Editing a nanobody against a Parcubacteria endonuclease

The target is an endonuclease from the unclassified Parcubacteria group.

Target sequence: MYTVYIIQSVQDNSYYIGQTKNLEKRMAEHNRGLNRSTKSRGPWKLVYQREFSTRKESYKEEQRLKSFKKRSSLERIIHSGVEK

Starting nanobody, numbered sequentially along the chain: QVQLQESGGGLVQAGGSLRLSCAASGRTFSIEAMAWFRQTPGKEREFVAAIILPNDPTLYADSVKGRLTISRGNAKNTVSLQMNVLKPDDTAVYYCAAADLSRPVSSDYWGQGTQVTVSS

This is the structural model for those sequences.
């Protein structure tokens, strides 16, 4: 299973979008400063997750989430708990 | 189900020091991070410092590095903010926050705030 996720910085409320096969391990890495891209903006909260059976599907969703130009569009997905 | 109480605020002259405390009570077992924020009227809440449990990594806003220090307090579920070499720009209401990092932002807990005023 491939998980697309959004995490939100406790510091500045900014978002980071990623995908992983092990969400629990990846969240621990973000919050223990093991990811260079995210270590300086921790702590991180998990605010969205969605599982996919294939890497192709998860990549498409990750790119879709990253393509939003307005923060409010991304926040609607996060707050609605968007299901497919 | 988690309550936060800040204390230690007050009026201090520039260059002085204050120590803020925040005590968490209630169902605190899920709390994975605690933080300090500050806010001046008409501005958005600004991050100051955070501590991430259990290994206690600390994080600071650039504007306070070297002057403010977050640490665990003497009591369980307490954090402190040691504030040294205070400047008038540090005048704000200081809020304690606590988070379960596996839950949404709406689940974060906030204290009522404590006023810090730094006079020139």
């Amino acid at each position: 299973m491939y998980t697309v996720y959004i995490i939100q910085s406790v510091q500045d409320n900014s978002y980071y979008i990623g995908q992983t096969k092990n969400l629990e391990k990846r969240m621990a890495e973000h919050n223990r400063g093991l990811n260079r891209s995210t270590k300086s903006r921790g702590p991180w909260k998990l605010v969205y997750q969605r599982e996919f059976s294939t890497r192709k599907e998860s990549y498409k969703e990750e790119q879709r989430l990253k393509s939003f130009k307005k923060r409010s569009s991304l926040e609607r997905i996060i707050h609605s708990g968007v299901e497919k | 189900q988690v309550q936060l109480q800040e204390s230690g605020g007050g009026l201090v002259q520039a260059g002085g020091s204050l120590r803020l405390s925040c005590a968490a009570s209630g169902r605190t077992f899920s709390i994975e991070a605690m933080a300090w924020f500050r806010q001046t009227p008409g501005k958005e809440r600004e991050f100051v410092a955070a501590i991430i449990l259990p290994n206690d990594p600390t994080l600071y806003a650039d504007s306070v590095k070297g002057r403010l220090t977050i640490s665990r307090g003497n009591a369980k579920n307490t954090v402190s903010l040691q504030m040294n070499v205070l400047k008038p720009d540090d005048t704000a209401v200081y809020y304690c926050a606590a988070a379960d990092l596996s839950r949404p932002v709406s689940s974060d807990y906030w204290g009522q705030g404590t006023q810090v005023t730094v006079s020139s």

All structures and binding changes described here come from computational prediction, and none has been measured.

1. In the starting nanobody, CDR3 residue A99 grazes target K45, R103 hydrogen-bonds to that lysine through its backbone, and P104 lightly touches target K45 and L46. What does A99→S/R103→W/P104→K do? Prediction: Predicted binding is essentially unchanged, so the start remains the parent sequence. The new residues make only glancing contacts. Binder L101 gains contact with target K45, but V105 loses it, and the backbone hydrogen bonds from positions 100 and 103 disappear. Those bonds may therefore contribute little.

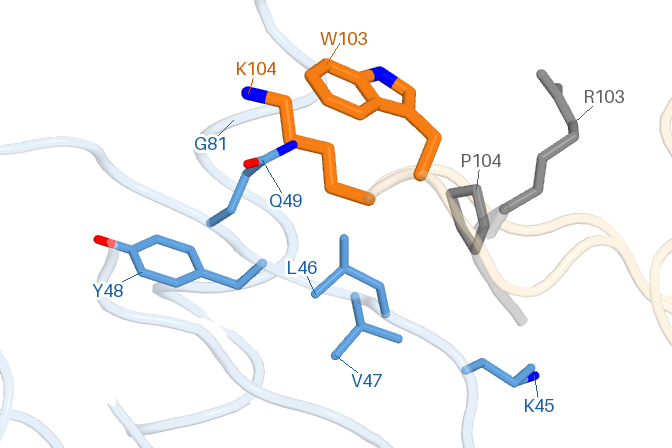
R103→W/P104→K near target K45 to Q49, with old side chains in gray, new ones in orange and target residues in blue. Throughout, dashed lines are the polar contacts of just the one model drawn; some don't hold up in repeat predictions, and the text doesn't count them.

2. Binder L101, in CDR3, rests against target P43 and shares a backbone hydrogen bond with the target strand at L46. How does L101→E fare? Prediction: The candidate ranks lower and is dropped. It cannot be placed reliably on the target, so its contacts are unknown. A plausible explanation is that a charged carboxylate is costly to bury against proline, whose nonpolar ring suits leucine.

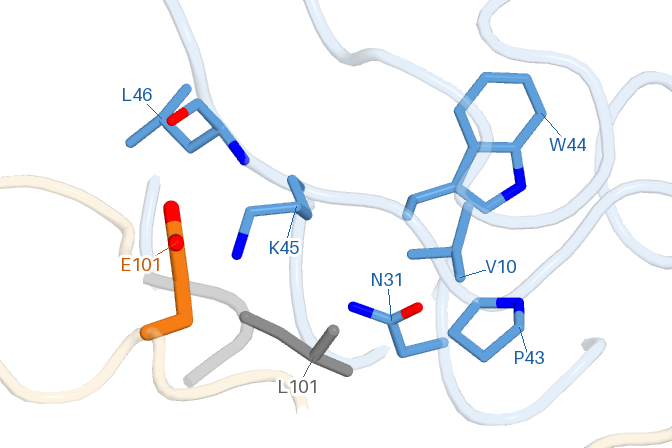
L101→E, laid onto the parent sequence's pose, with target V10, N31 and P43 to L46.

3. Binder P57, in CDR2, makes no consistent contact with the target. What follows from P57→Y? Prediction: Predicted binding is greatly improved, and this candidate becomes the parent sequence. Y57 lies against target R32 and G33 and hydrogen-bonds to the backbone of target K39, while binder L59 picks up target S40. Tyrosine probably helps by spanning a gap that proline cannot, offering both a broad ring and a hydroxyl group.

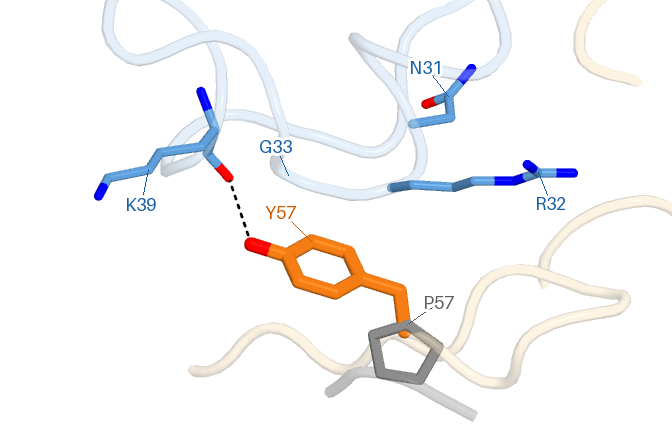
P57→Y beside target N31, R32, G33 and K39.

4. Binder A99 only brushes target K45. What is the effect of A99→Y? Prediction: The edit is predicted to improve binding and is carried forward. Y99 reaches target V10, and binder L101 adds contact with target W44. Target K45 loses its contact with binder V105 and its hydrogen bonds to the backbones of D100 and R103. The added hydrophobic contact seems to outweigh these losses, and the serine tried earlier was presumably too small to supply it.

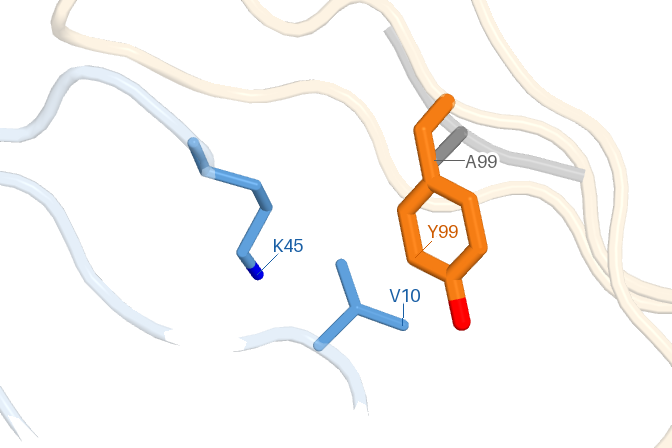
A99→Y with target V10 and K45.

5. Binder A50, in CDR2, sits against target P43. How does A50→K compare with the parent sequence? Prediction: It ranks far worse, and alanine stays. No dependable arrangement of the complex emerges, so the reason must be inferred from the parent sequence. There, binder A33, A50, I52, L59 and L101 surround the target proline, probably leaving neither room for lysine nor a partner for its charge.

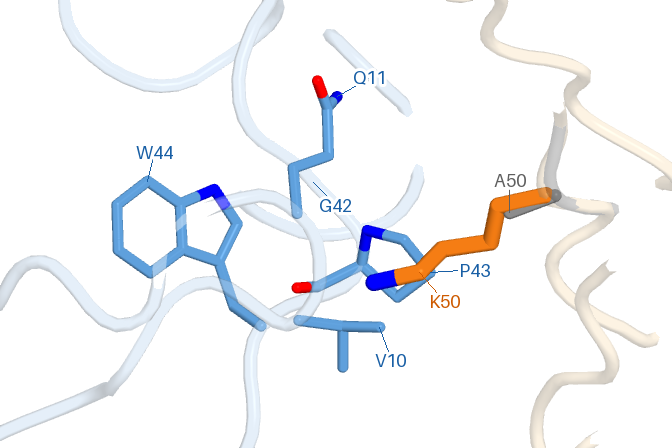
A50→K, laid onto the parent sequence's pose, with target V10, Q11 and G42 to W44.

6. In CDR2, binder I52 contacts target N31 and P43, and N55 grazes target R32. What happens with I52→L/N55→K? Prediction: Predicted binding is reduced, and neither edit is kept. L52 touches the same residues as isoleucine, K55 finds no stable partner, and binder L101 loses target W44. Lysine may be repelled by target R32, or leucine's different branching may fit less well, but the pair does not separate these possibilities.

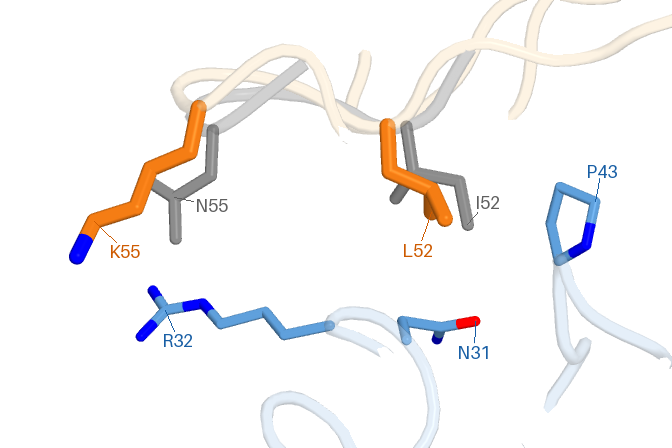
I52→L/N55→K near target N31, R32 and P43.

7. In CDR3, binder D100 now has no lasting target contact, and S102 lightly touches target L46. Where does D100→N/S102→T rank? Prediction: It ranks higher, and both edits enter the parent sequence. N100 still has no steady partner and T102 still only skims target L46, so the contacts do not explain the gain. The edits flank binder L101 and might influence the loop's shape, though neither can be credited alone.

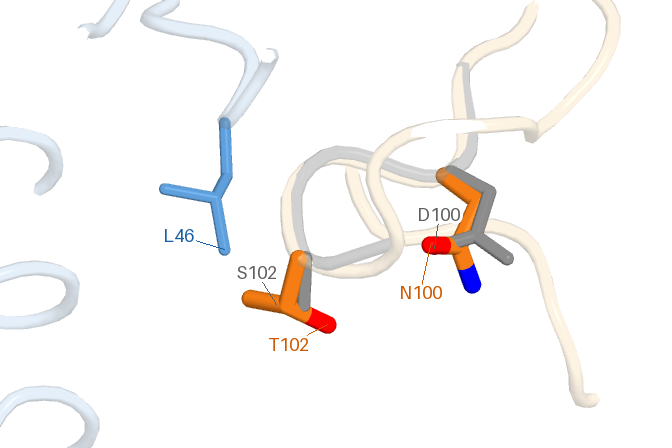
D100→N/S102→T with target L46.

8. Binder S107, also in CDR3, does not engage the target. What does S107→R do? Prediction: The candidate ranks about level with the parent sequence and is not adopted. Arginine finds no regular contact either, which suggests that added length and positive charge have little to act on here.

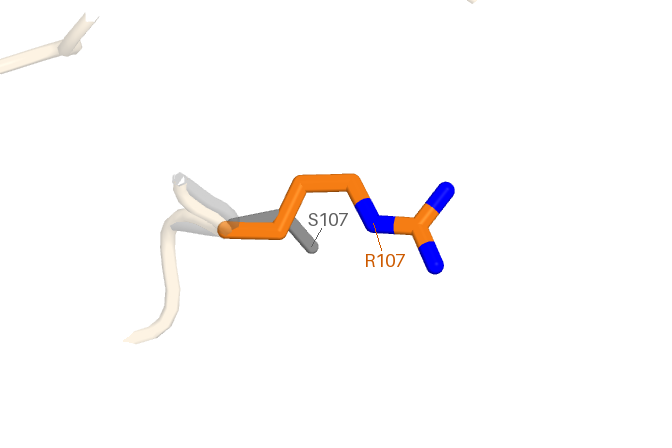
S107→R, with no target residue close enough to be drawn.

9. Binder A50 touches target P43, while CDR3 residue D108 forms a salt bridge with target K45. What is the result of A50→F/D108→E? Prediction: The pair is predicted to impair binding severely and is discarded. E108 preserves the salt bridge, F50 contacts target N31 and P43, and binder S106 gains contacts with target K45 and L46. However, binder A33 and I52 lose target P43, and Y57, though now touching target N31, loses its hydrogen bond to target K39. Crowding by phenylalanine would agree with the result for A50→K, but a cost from glutamate cannot be excluded.

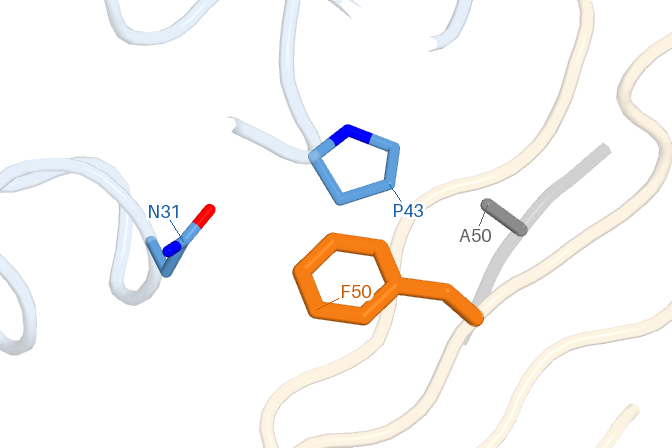
A50→F beside target N31 and P43.

10. Binder Y57 lies on target R32 and G33 and hydrogen-bonds to the target K39 backbone, while D108 pairs with target K45. How does Y57→E/D108→F fare? Prediction: Predicted binding is sharply reduced, leaving the parent sequence in place. E57 only grazes target N31 and R32, F108 hardly meets target K45, and binder L59 loses target S40. Removing both the tyrosine ring and the salt bridge probably accounts for the drop, in unknown shares. Glutamate forms no replacement salt bridge, despite the nearby target arginine.

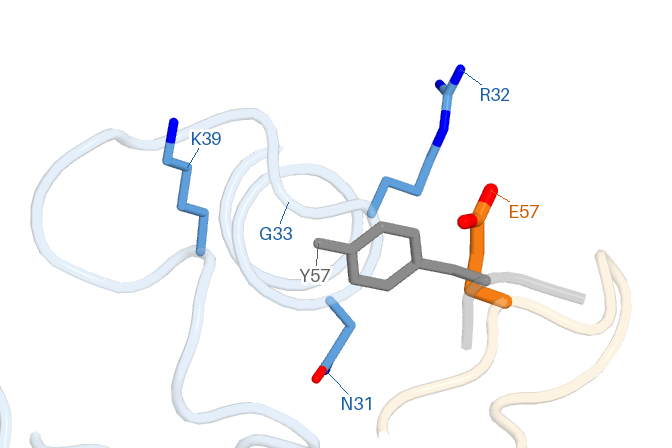
Y57→E with target N31, R32, G33 and K39.

11. Binder I52 touches target N31 and P43, whereas CDR3 residues V105 and S106 currently lack steady contacts. What comes of I52→V/V105→N/S106→A? Prediction: This candidate ranks better and becomes the parent sequence. V52 keeps target P43 but not N31, and N105 reaches target V82. Binder L59 trades target S40 for P43, and Y57 gives up its hydrogen bond to target K39. A closer fit around the proline or the new CDR3 contact could be responsible, and the tyrosine's hydrogen bond appears dispensable.

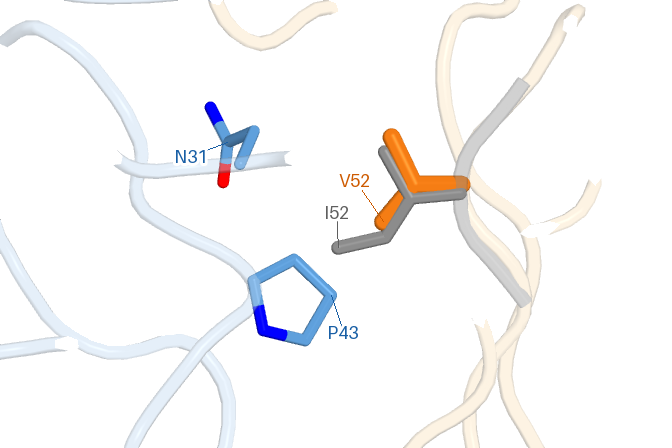
I52→V beside target N31 and P43.

12. Binder L59 in CDR2 rests on target G42 and P43, Y99 on target V10 and K45, and P104 on target L46 and V47. What does L59→K/Y99→I/P104→L change? Prediction: Predicted binding is about the same, and the edits are not retained. K59 keeps leucine's contacts and hydrogen-bonds to the target K39 backbone, I99 holds only target V10, and L104 extends to target Y48 and Q49. Binder F47 gains target V10 and the A106 backbone bonds to target K45, but A33 loses target P43. Gains and losses may cancel, or the added contacts may be worth little.

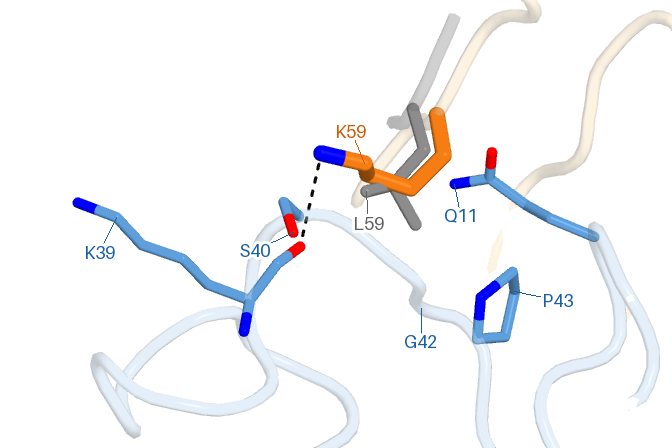
L59→K near target Q11, K39, S40, G42 and P43.

13. Binder D108 still makes its salt bridge with target K45. What does D108→L do on its own? Prediction: The edit is predicted to impair binding, so aspartate stays. L108 has no persistent target contact. Binder A33 loses target P43 and L101 loses target N31, although F47 gains target V10. The likely cause is that leucine offers nothing to the lysine's charged amino group.

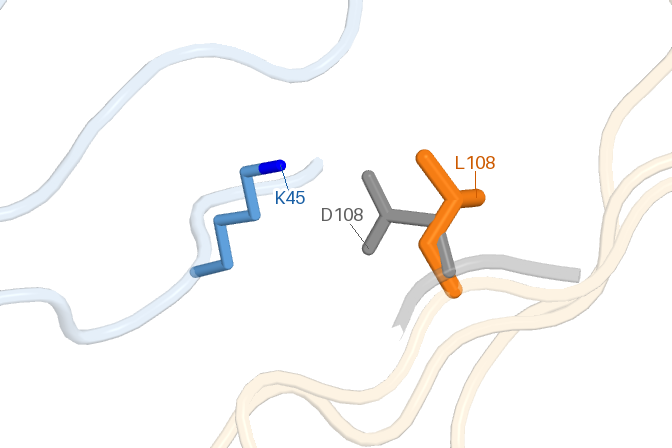
D108→L with target K45.

14. Starting from the same salt bridge between binder D108 and target K45, how does D108→N compare? Prediction: The ranking hardly moves, and the parent sequence is retained. N108 hydrogen-bonds to target K45, while binder Y99 loses contact with that lysine. Set beside the leucine result, this suggests that a polar partner is what matters and that a full negative charge is optional.

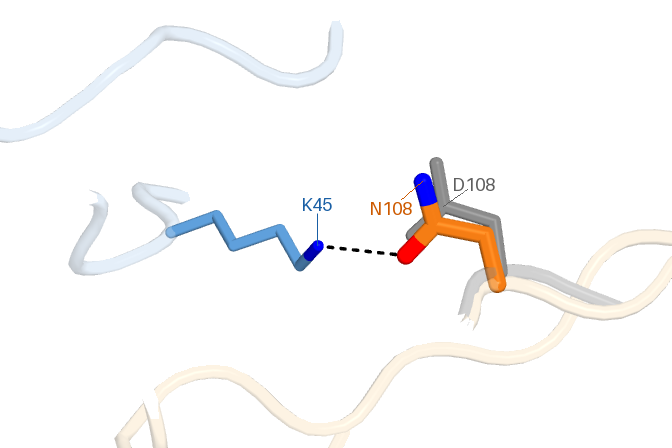
D108→N with target K45.

15. Binder N55 makes only marginal contact with target R32. What is the effect of N55→D? Prediction: Predicted binding is effectively unchanged, and the edit is not carried forward. D55 does form a salt bridge with target R32. The attraction may be offset by the cost of drawing both charged groups away from water, as often happens at the edge of an interface.

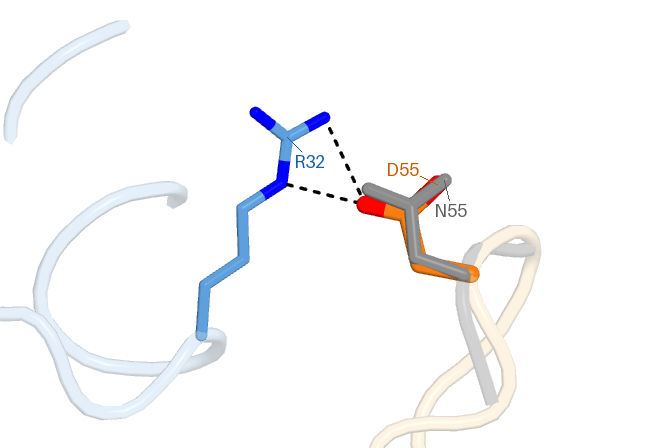
N55→D with target R32.

16. Binder L59 covers target G42 and P43, R103 brushes target L46, and D108 pairs with target K45. Where does L59→V/R103→W/D108→S rank? Prediction: It ranks lower and is set aside. W103 spreads along target L46 to Q49 and hydrogen-bonds to the backbone of V47 in that stretch. Yet V59 and S108 keep only faint contacts, binder Y99 loses target K45, and L101 loses target N31 and P43. The shorter side chains probably give up more at the center of the site than tryptophan adds at its margin.

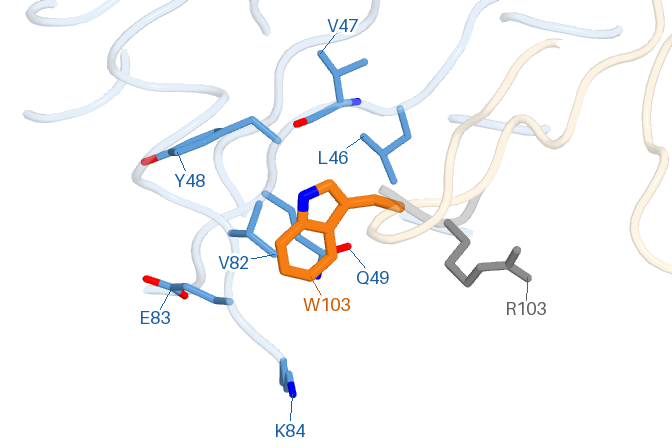
R103→W near target L46 to Q49 and V82 to K84.

17. Binder Y99 contacts target V10 and K45, R103 skims target L46, and P104 lies against target L46 and V47. What follows from Y99→F/R103→Q/P104→L? Prediction: No appreciable change in binding is predicted, so the parent sequence stands. F99 keeps target V10 but not K45, Q103 remains peripheral, and L104 again extends to target Y48 and Q49. Unless the edits mask one another, neither the hydroxyl at position 99 nor extra reach at position 104 matters much.

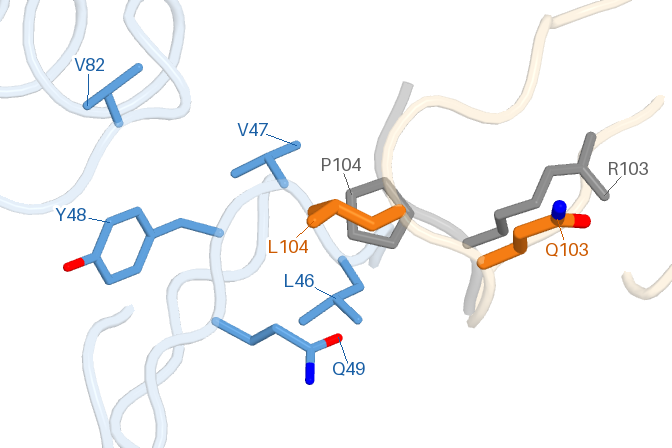
R103→Q/P104→L with target L46 to Q49 and V82.

18. Binder A50 touches target P43, and Y99 touches target V10 and K45. Binder L101 nestles among target N31, P43, W44 and K45, its backbone bonded to that of target L46. What does A50→Y/Y99→G/L101→V do? Prediction: The candidate ranks far lower and is rejected. The nanobody shifts, taking V101 over to target A28, N31 and R32, while G99 has no steady contact. Y50 touches target P43 and bonds to the target N31 backbone. Binder E32 and F47 gain contacts, but A33, V52 and L59 all lose target P43. Bulk at position 50 may again displace the proline, with the smaller CDR3 side chains possibly adding to the loss.

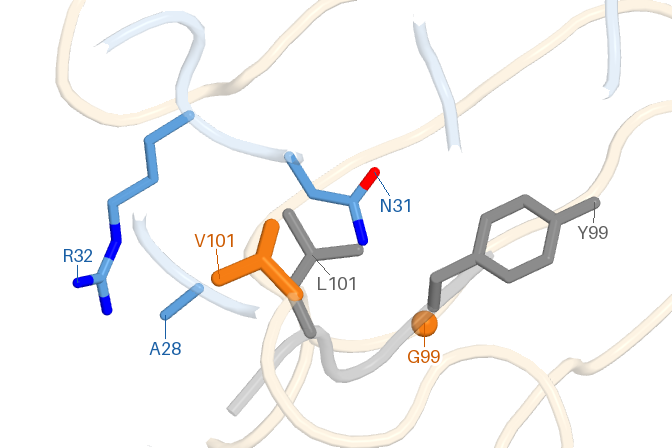
Y99→G/L101→V, with the old binder laid onto the new pose, near target A28, N31 and R32.

The best design overall is candidate 11, which carries I52→V/P57→Y/A99→Y/D100→N/S102→T/V105→N/S106→A. It ranks far higher than the starting nanobody, and its interface is predicted with confidence.

Final sequence: QVQLQESGGGLVQAGGSLRLSCAASGRTFSIEAMAWFRQTPGKEREFVAAIVLPNDYTLYADSVKGRLTISRGNAKNTVSLQMNVLKPDDTAVYYCAAYNLTRPNASDYWGQGTQVTVSS

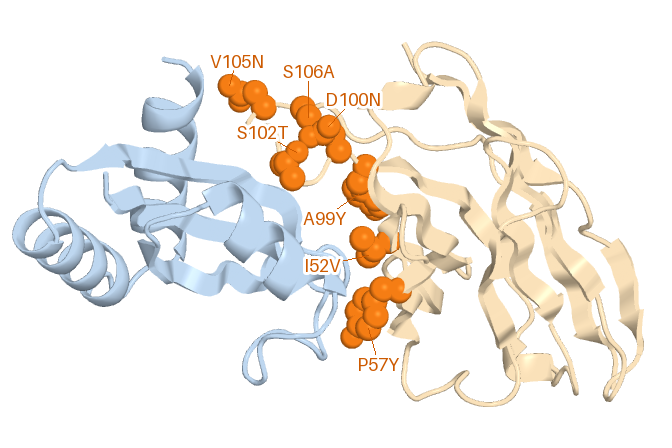
The whole final complex, with the target in pale blue, the binder in pale orange and side chains that differ from the start as orange spheres.

The predictions favor a binder that fits snugly around target P43 with nonpolar side chains: alanine at positions 33 and 50, valine at 52, and leucine at 59 and 101, with the L101 backbone bonded to target L46. They also favor tyrosine at position 57, lying across target N31 to G33, and a sizeable hydrophobic residue at 99 to meet target V10. Tyrosine serves at 99, and phenylalanine and isoleucine appear tolerated alongside other edits. Framework residues F37 and F47 contact target V10 and Q11, though neither is varied. Position 108 is best given a polar partner for target K45, either aspartate or asparagine.

The predictions argue against large side chains at binder position 50, glutamate at 101 and nonpolar residues at 108. Combinations that remove the ring at 57 or the side chain at 99 also rank far worse. Further contacts with target Y48 and Q49, or a salt bridge from position 55 to target R32, bring no evident predicted benefit, so preserving the fit around target P43 takes priority over enlarging the interface.